Designing a minibinder against a Pseudomonadaceae S24-like peptidase

A tryptophan, the first of an adjacent pair on a beta strand, marks the binding site on this S24-like peptidase from Pseudomonadaceae. The starting design, a 93-residue minibinder, meets the site mainly through its fourth strand and second helix. All structures and binding effects here are model predictions, and experiments might show something different.

Target sequence: MYKEVELAAGGGRTAVREVAGRKLRFSRATMRAAGVSPSQAVCATVSGNSMEPLITNGATIGLDRGITHIVDGEIYALEHDGMLRVKFLYRLPGGGIRLRSFNRDEHKDEDYSLQQQQDQHIRILGRVFWWSTIRPLKSAPLL

Starting binder: SLKRIRIVFELLPGAKLKDLKEAEKALVKAAKELKREGYKITLVKVARKGRKLYMYFEAESLIQVGYAMRRFSKVLEAGGFKISYRIPVLAER

Here is the predicted structure of the unmutated complex.
């Protein structure tokens, strides 16, 4: 699920780079600007279209595992029944949470009580502070 | 609490530098149109370095960034530009 994250040597200007297929490097400047603790930063690959086009299918995200409290309207990675999901989160009464997709036409809000979170093994993994994707060309072969 | 966002657009392998210049013009135009249309996102700075275009924004929320990316994706698709993008989310003061 996670790829490793490391700081770029010498505070390089490249914000993020995948290293050896299993690591991303973030500059110290990028992490400071995002308020991210370097020791808690990890990356993962997003699957699905629920956050498109903001975060596209196959995007790599960076998240801070040290920030698991919800600030309404921020983006979080969460584990849901063993699967990685990325959503806007909102607090609900009684410890409930609302998961909101950017792609609302295809993905409705999902509300989970505290009990439902326990029953469905929902765990907030951390706040998303970065993402990257490659957009396919519209003139792909086989028009 | 404005969000400070940098979108990095990068030429895919095999794309020409002139394509990046053309994409910059289209994307800057689209960003200004979003502002005029009432979206709460403002283009602050543009920089090009090598095969990368950096566009800096101040946005009211990450949802506003989403609206901008929806527009930019359409612009890049319509122009047939071979460009990827990434977005660091910056903590705001």
């Amino acid at each position: 699920m996670y790829k490793e994250v490391e700081l770029a040597a010498g505070g390089g200007r490249t914000a993020v780079r995948e290293v050896a297929g299993r690591k991303l490097r973030f500059s110290r400047a990028t992490m400071r600007a995002a308020g991210v603790s370097p020791s808690q930063a990890v990356c993962a690959t997003v699957s699905g279209n629920s956050m498109e086009p903001l975060i596209t299918n196959g995007a790599t995200i960076g998240l801070d595992r040290g920030i698991t409290h919800i600030v309404d309207g921020e983006i979080y990675a969460l584990e849901h029944d063993g699967m990685l999901r990325v959503k806007f989160l909102y607090r609900l009464p009684g410890g409930g949470i609302r998961l909101r997709s950017f792609n609302r036409d295809e993905h409705k809000d999902e509300d989970y009580s505290l009990q439902q979170q326990q029953d469905q093994h929902i765990r907030i993994l951390g706040r998303v502070f970065w993402w990257s994707t490659i957009r396919p060309l519209k003139s792909a072969p086989l028009l | 609490s404005l969000k400070r966002i940098r979108i990095v657009f990068e030429l895919l392998p095999g794309a020409k530098l002139k394509d990046l210049k053309e994409a910059e013009k289209a994307l800057v135009k689209a960003a200004k149109e979003l502002k005029r249309e009432g979206y709460k996102i403002t283009l602050v700075k543009v920089a090009r370095k090598g095969r990368k275009l950096y566009m800096y924004f101040e946005a009211e929320s990450l949802i506003q960034v989403g609206y901008a990316m929806r527009r930019f994706s359409k612009v890049l698709e319509a122009g047939g530009f071979k460009i990827s993008y990434r977005i660091p989310v910056l903590a705001e003061r």

Round 1. The binder takes swaps M69F and K82L. Met69, in helix 2, rests against target Leu54, and loop residue Lys82 against target Leu137. Predicted affinity holds about level, so the starting design remains the current lead. Phe69 reaches target Pro53 as well as Leu54, but Leu82 has no steady partner and binder Glu77 leaves target Lys138. Gains and losses may cancel.

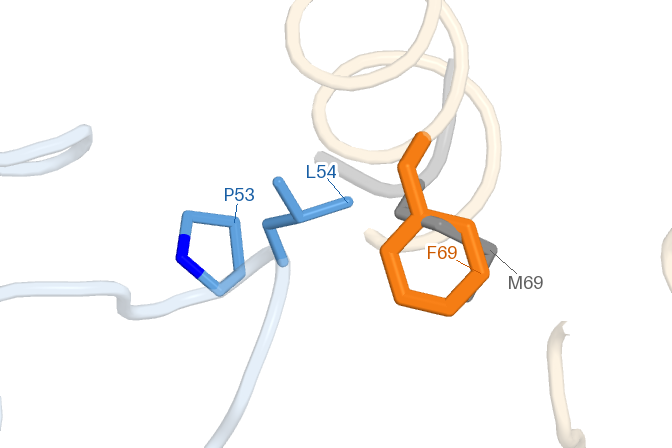
M69F beside target Pro53 and Leu54, with the old side chain gray, the new one orange and target residues blue. Throughout, dashed lines are the polar contacts of just the one model drawn; only those that persist from model to model count as bonds in the text.

Round 2. Y85V and I87M alter strand 4. Tyr85 hydrogen-bonds to the backbone of target Pro53 and touches Thr133 and Arg135, while Ile87 lies against target Trp131 and pairs with its backbone. Predicted affinity falls, and both swaps are dropped. The variant cannot be placed reliably on the target. The strand may have lost its anchoring, though neither swap can be blamed individually.

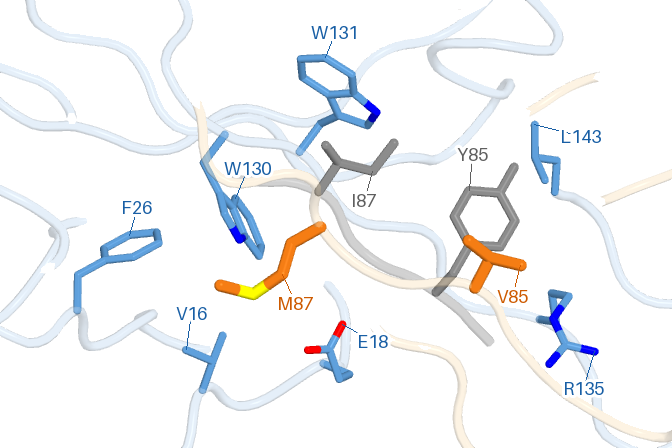
Y85V and I87M, with target residues including Trp130, Trp131 and Arg135.

Round 3. M69I and S73N change helix 2, where Met69 contacts target Leu54 and Ser73 grazes target Pro53 and Arg135. This variant is expected to be a stronger binder and becomes the current lead. Ile69 covers both Pro53 and Leu54, while Asn73 stays peripheral. Binder Leu12 gains target Leu137, and binder Glu77 loses Lys138. Branched isoleucine may suit the nonpolar patch, but this round cannot separate the swaps.

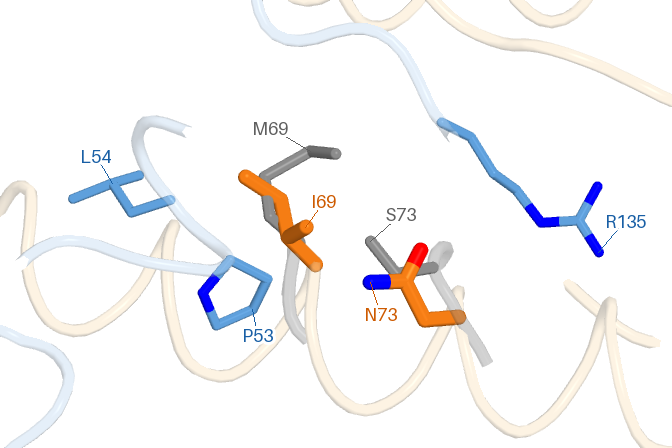
M69I and S73N with target Pro53, Leu54 and Arg135.

Round 4. Y67L and F81L replace two aromatics: Tyr67 in helix 2, which leans on target Phe102, and loop residue Phe81, which skims target Arg135. Little changes in predicted affinity, and neither swap is kept. Leu67 still meets Phe102, and Leu81 brushes target Leu137, suggesting that neither ring is essential.

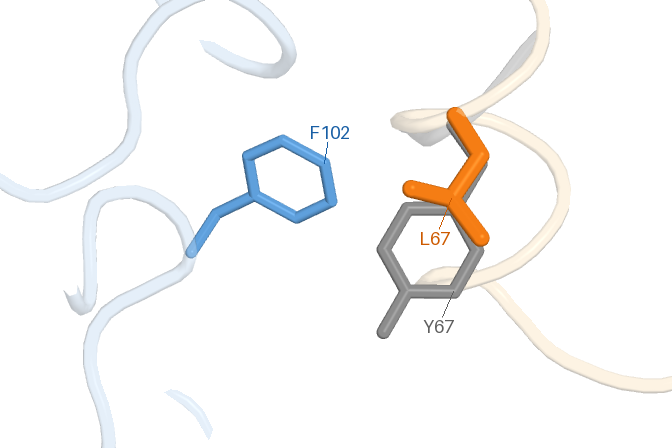
Y67L with target Phe102.

Round 5. I63K puts a charge into helix 2, where Ile63 contacts target Phe88. Predicted affinity is about the same, and the current lead stands. Lys63 lies against target Phe102, near the similarly charged Arg100 and Arg104, and binder Arg70 loses target Pro53. Lysine's long hydrocarbon stem may provide enough packing to offset the repulsion.

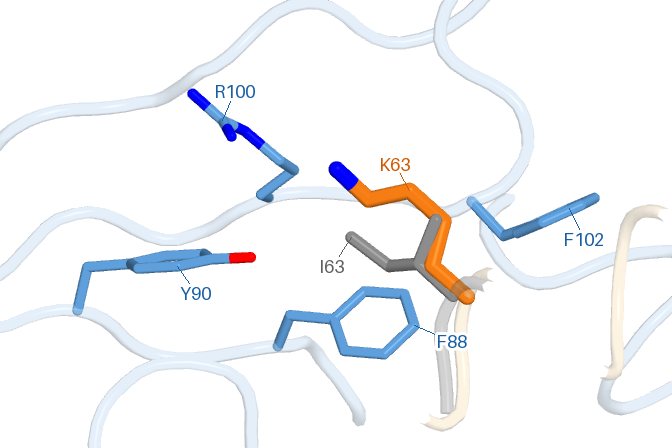
I63K with target Phe88, Tyr90, Arg100 and Phe102.

Round 6. K3M and L90F come together. Lys3, in strand 1, forms a salt bridge with target Glu74, and Leu90, in strand 4, sits loosely by target Thr30, Ala33, Ala34 and Phe129. Predicted affinity decreases, so the pair is discarded. Met3 finds no lasting contact, Phe90 meets Thr30, and binder Arg93 takes over the bridge to Glu74. Either the lost lysine or the bulkier ring could be responsible.

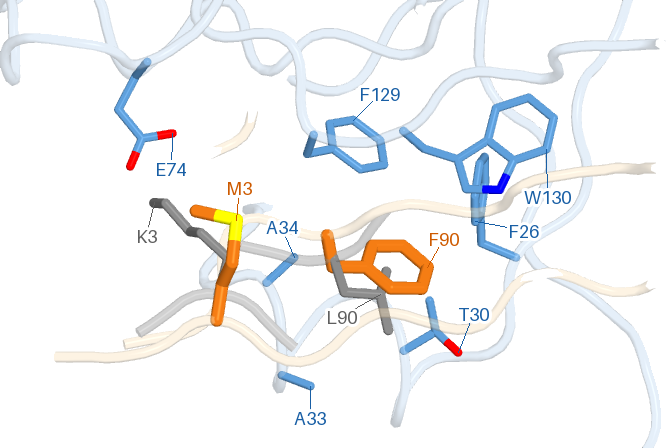
K3M and L90F, with target residues including Thr30, Glu74 and Phe129.

Round 7. I83V trims a loop residue whose backbone hydrogen-bonds to target Arg135. With predicted affinity essentially unchanged, Ile83 stays. Val83 keeps the bond, and binder Leu90 gains contact with target Trp130. A backbone interaction probably depends little on the missing carbon.

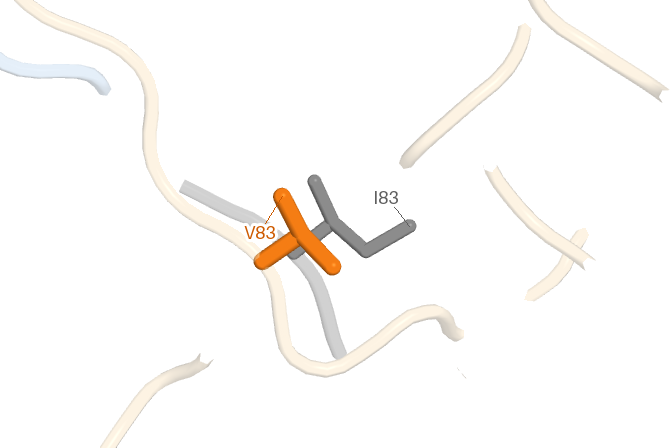
I83V, with no target residue near enough to show.

Round 8. I69M restores the original methionine where Ile69 covers target Pro53 and Leu54, leaving binder Asn73 in place. The result is expected to be a weaker binder, so Ile69 is retained. Met69 only skims target Pro53, Leu54 and Thr133, although Asn73 now meets target Arg135 and binder Ala91 bonds to the backbone of target Ala33. This isolates a benefit from isoleucine. Phenylalanine reaches the same patch without a gain in round 1, albeit alongside another swap, so shape may matter more than size.

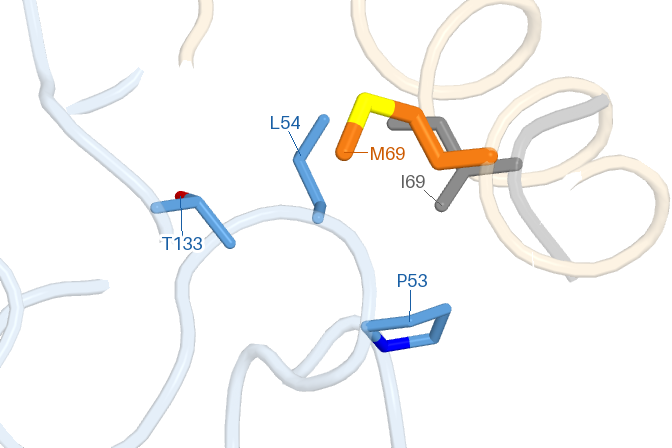
I69M with target Pro53, Leu54 and Thr133.

Round 9. R86W replaces a strand 4 arginine in light contact with target Ser132, Thr133 and Ile134. Predicted affinity hardly moves, and the swap is set aside. Trp86 settles against target Trp130 and Ser132, and the contacts do not explain why this brings no benefit.

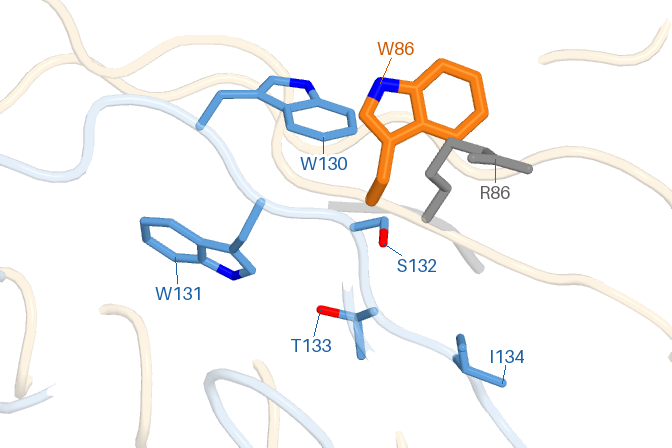
R86W with the target strand from Trp130 to Ile134.

Round 10. S84E adds a negative charge where loop residue Ser84 grazes target Arg135. The variant is expected to bind about as well as the current lead and is not adopted. Glu84 only brushes target Ile134 and Arg135, forming no salt bridge, which may be why the charge adds nothing.

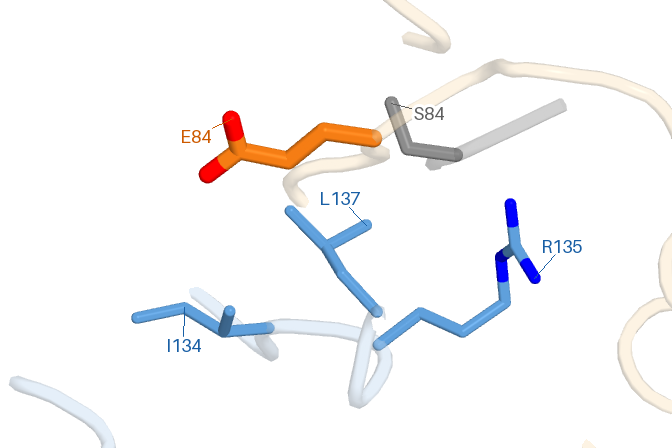
S84E with target Ile134, Arg135 and Leu137.

Round 11. I87K places lysine in strand 4, where Ile87 now lightly touches target Trp131 and Ser132. Predicted affinity falls sharply, and Ile87 stays. No dependable bound arrangement emerges. A charge beside the tryptophan is probably costly, and the loss in round 2, which includes methionine here, also fits a preference for a branched, strand-favoring residue.

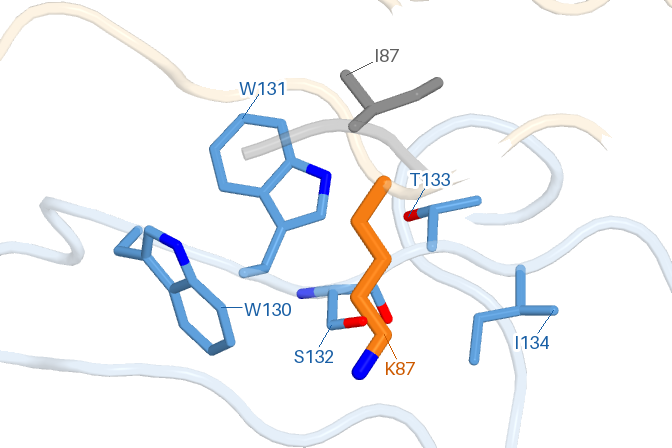
I87K, overlaid on the earlier design's pose, with target Trp130 through Ile134.

Round 12. L76A shortens a helix 2 leucine that lies against target Arg135. A weaker binder is predicted, and the swap is rejected. Ala76 touches target Leu137 instead, binder Leu12 moves from Leu137 to Pro136, and binder Tyr85 bonds to the backbone of target Pro53. Alanine is probably too short to cover the arginine's hydrocarbon stem.

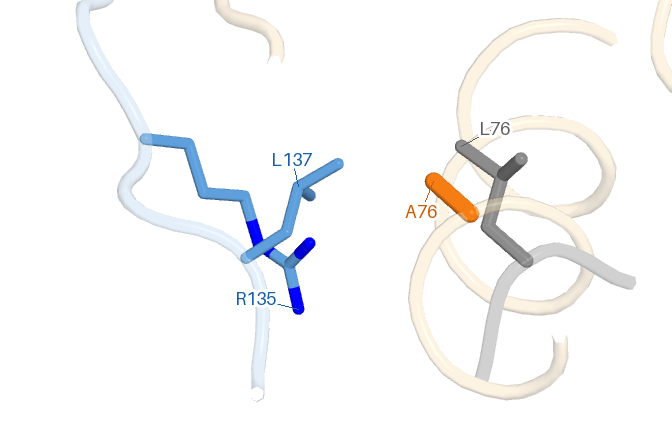
L76A with target Arg135 and Leu137.

Round 13. P88Q replaces a strand 4 proline resting on target Trp130. Predicted affinity rises greatly, making this the current lead. Gln88 keeps Trp130, touches target Ala34 and hydrogen-bonds to the backbone of target Thr30. Binder Tyr85 and Ala91 gain backbone bonds to target Thr133 and Ala33 respectively, and binder Arg86 meets Trp130. Proline lacks a backbone NH and distorts strands, so its removal may count as much as glutamine's own contacts.

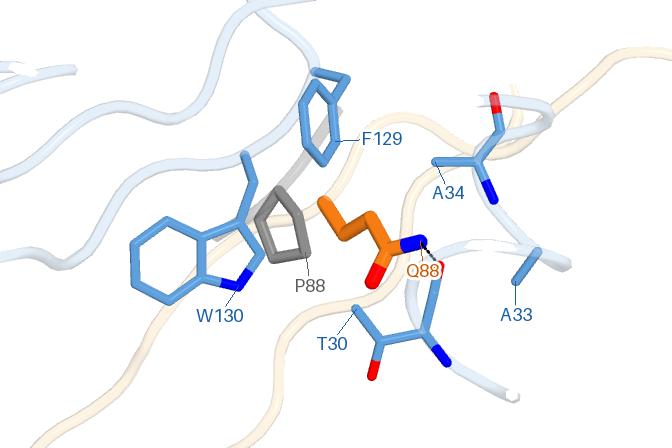
P88Q, with the old binder overlaid on the new pose, near target Thr30, Ala34 and Trp130.

Round 14. L62I moves the branch point of a helix 2 side chain that contacts target Ile75. Predicted affinity stays level, and Leu62 is kept. Ile62 reaches target Glu74 and Phe88 as well as Ile75, but the two isomers probably bury similar surface.

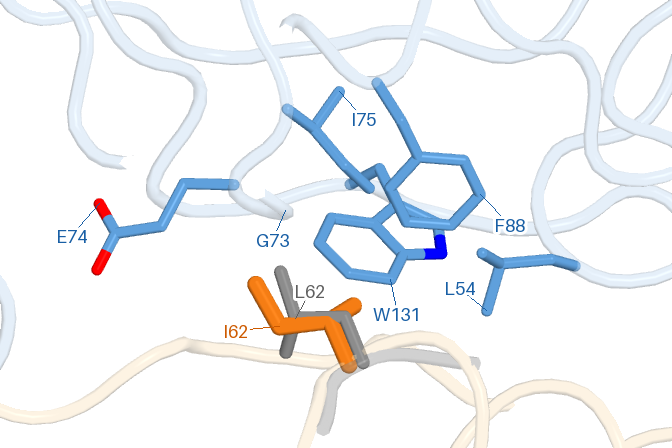
L62I, with target residues including Glu74, Ile75 and Phe88.

Round 15. L62F puts a ring in place of the same leucine against target Ile75. There is no clear change in predicted affinity, so the current lead stands. Phe62 contacts target Glu74, Ile75 and Phe88. Binder Val65 gains target Leu54, while binder Val89 and Leu90 lose target Trp131 and Ala33 respectively. The position seems to tolerate varied nonpolar shapes.

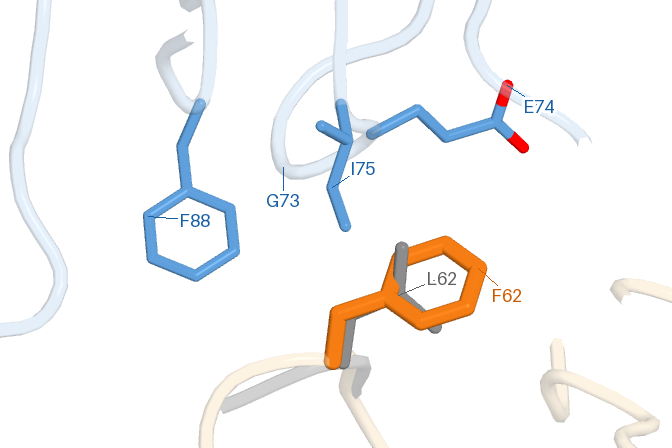
L62F with target Gly73, Glu74, Ile75 and Phe88.

Round 16. A91I enlarges a strand 4 alanine that pairs with the backbone of target Ala33 and touches Ala34. Predicted affinity increases, and the swap is kept. The binder shifts, with Ile91 bonding to the backbone of target Phe129 and nestling against Phe129 and Trp131. Binder Leu12 gains target Ile134, binder Val65 replaces Ile69 on target Leu54, and binder Glu77 forms a salt bridge with target Arg135, while binder Tyr85 leaves target Thr133. Isoleucine likely helps by favoring strand pairing and covering the aromatics, though the wider rearrangement may contribute.

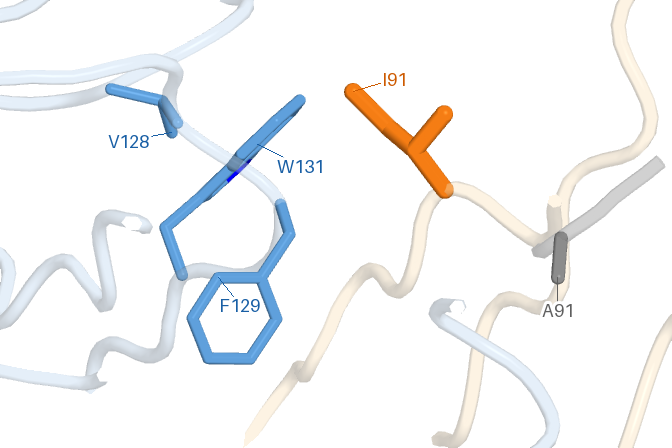
A91I, with the old binder overlaid on the new pose, near target Val128, Phe129 and Trp131.

The best design overall comes from round 16 and carries M69I, S73N, P88Q and A91I. Its interface is modelled with confidence, and it is expected to be a far stronger binder than the start.

Final binder: SLKRIRIVFELLPGAKLKDLKEAEKALVKAAKELKREGYKITLVKVARKGRKLYMYFEAESLIQVGYAIRRFNKVLEAGGFKISYRIQVLIER

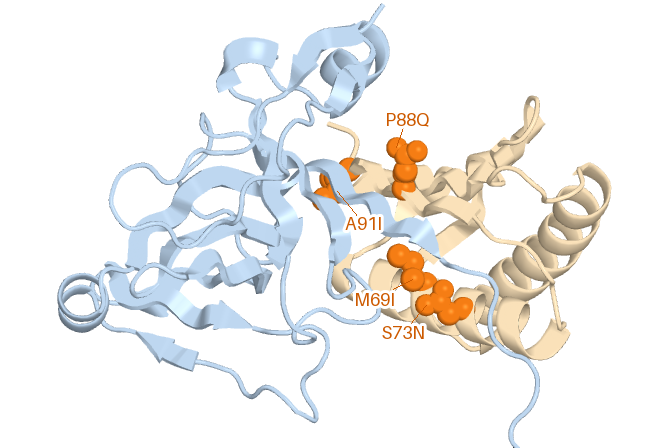
The final complex, with the target pale blue, the binder pale orange and side chains that differ from the start as orange spheres.

The predictions favor a binder strand that pairs along the target's strand, with binder Tyr85, Ile87, Val89 and Ile91 bonded backbone to backbone to target Arg135, Thr133, Trp131 and Phe129 respectively. They prefer branched nonpolar side chains at binder positions 87 and 91, and glutamine over proline at 88, beside target Trp130. In helix 2 they favor isoleucine over methionine at 69 and leucine over alanine at 76, both tested before the shift, while 62 accepts several nonpolar residues. They argue against proline in the pairing strand, lysine at 87 and, more tentatively, giving up the bridge from binder Lys3 to target Glu74.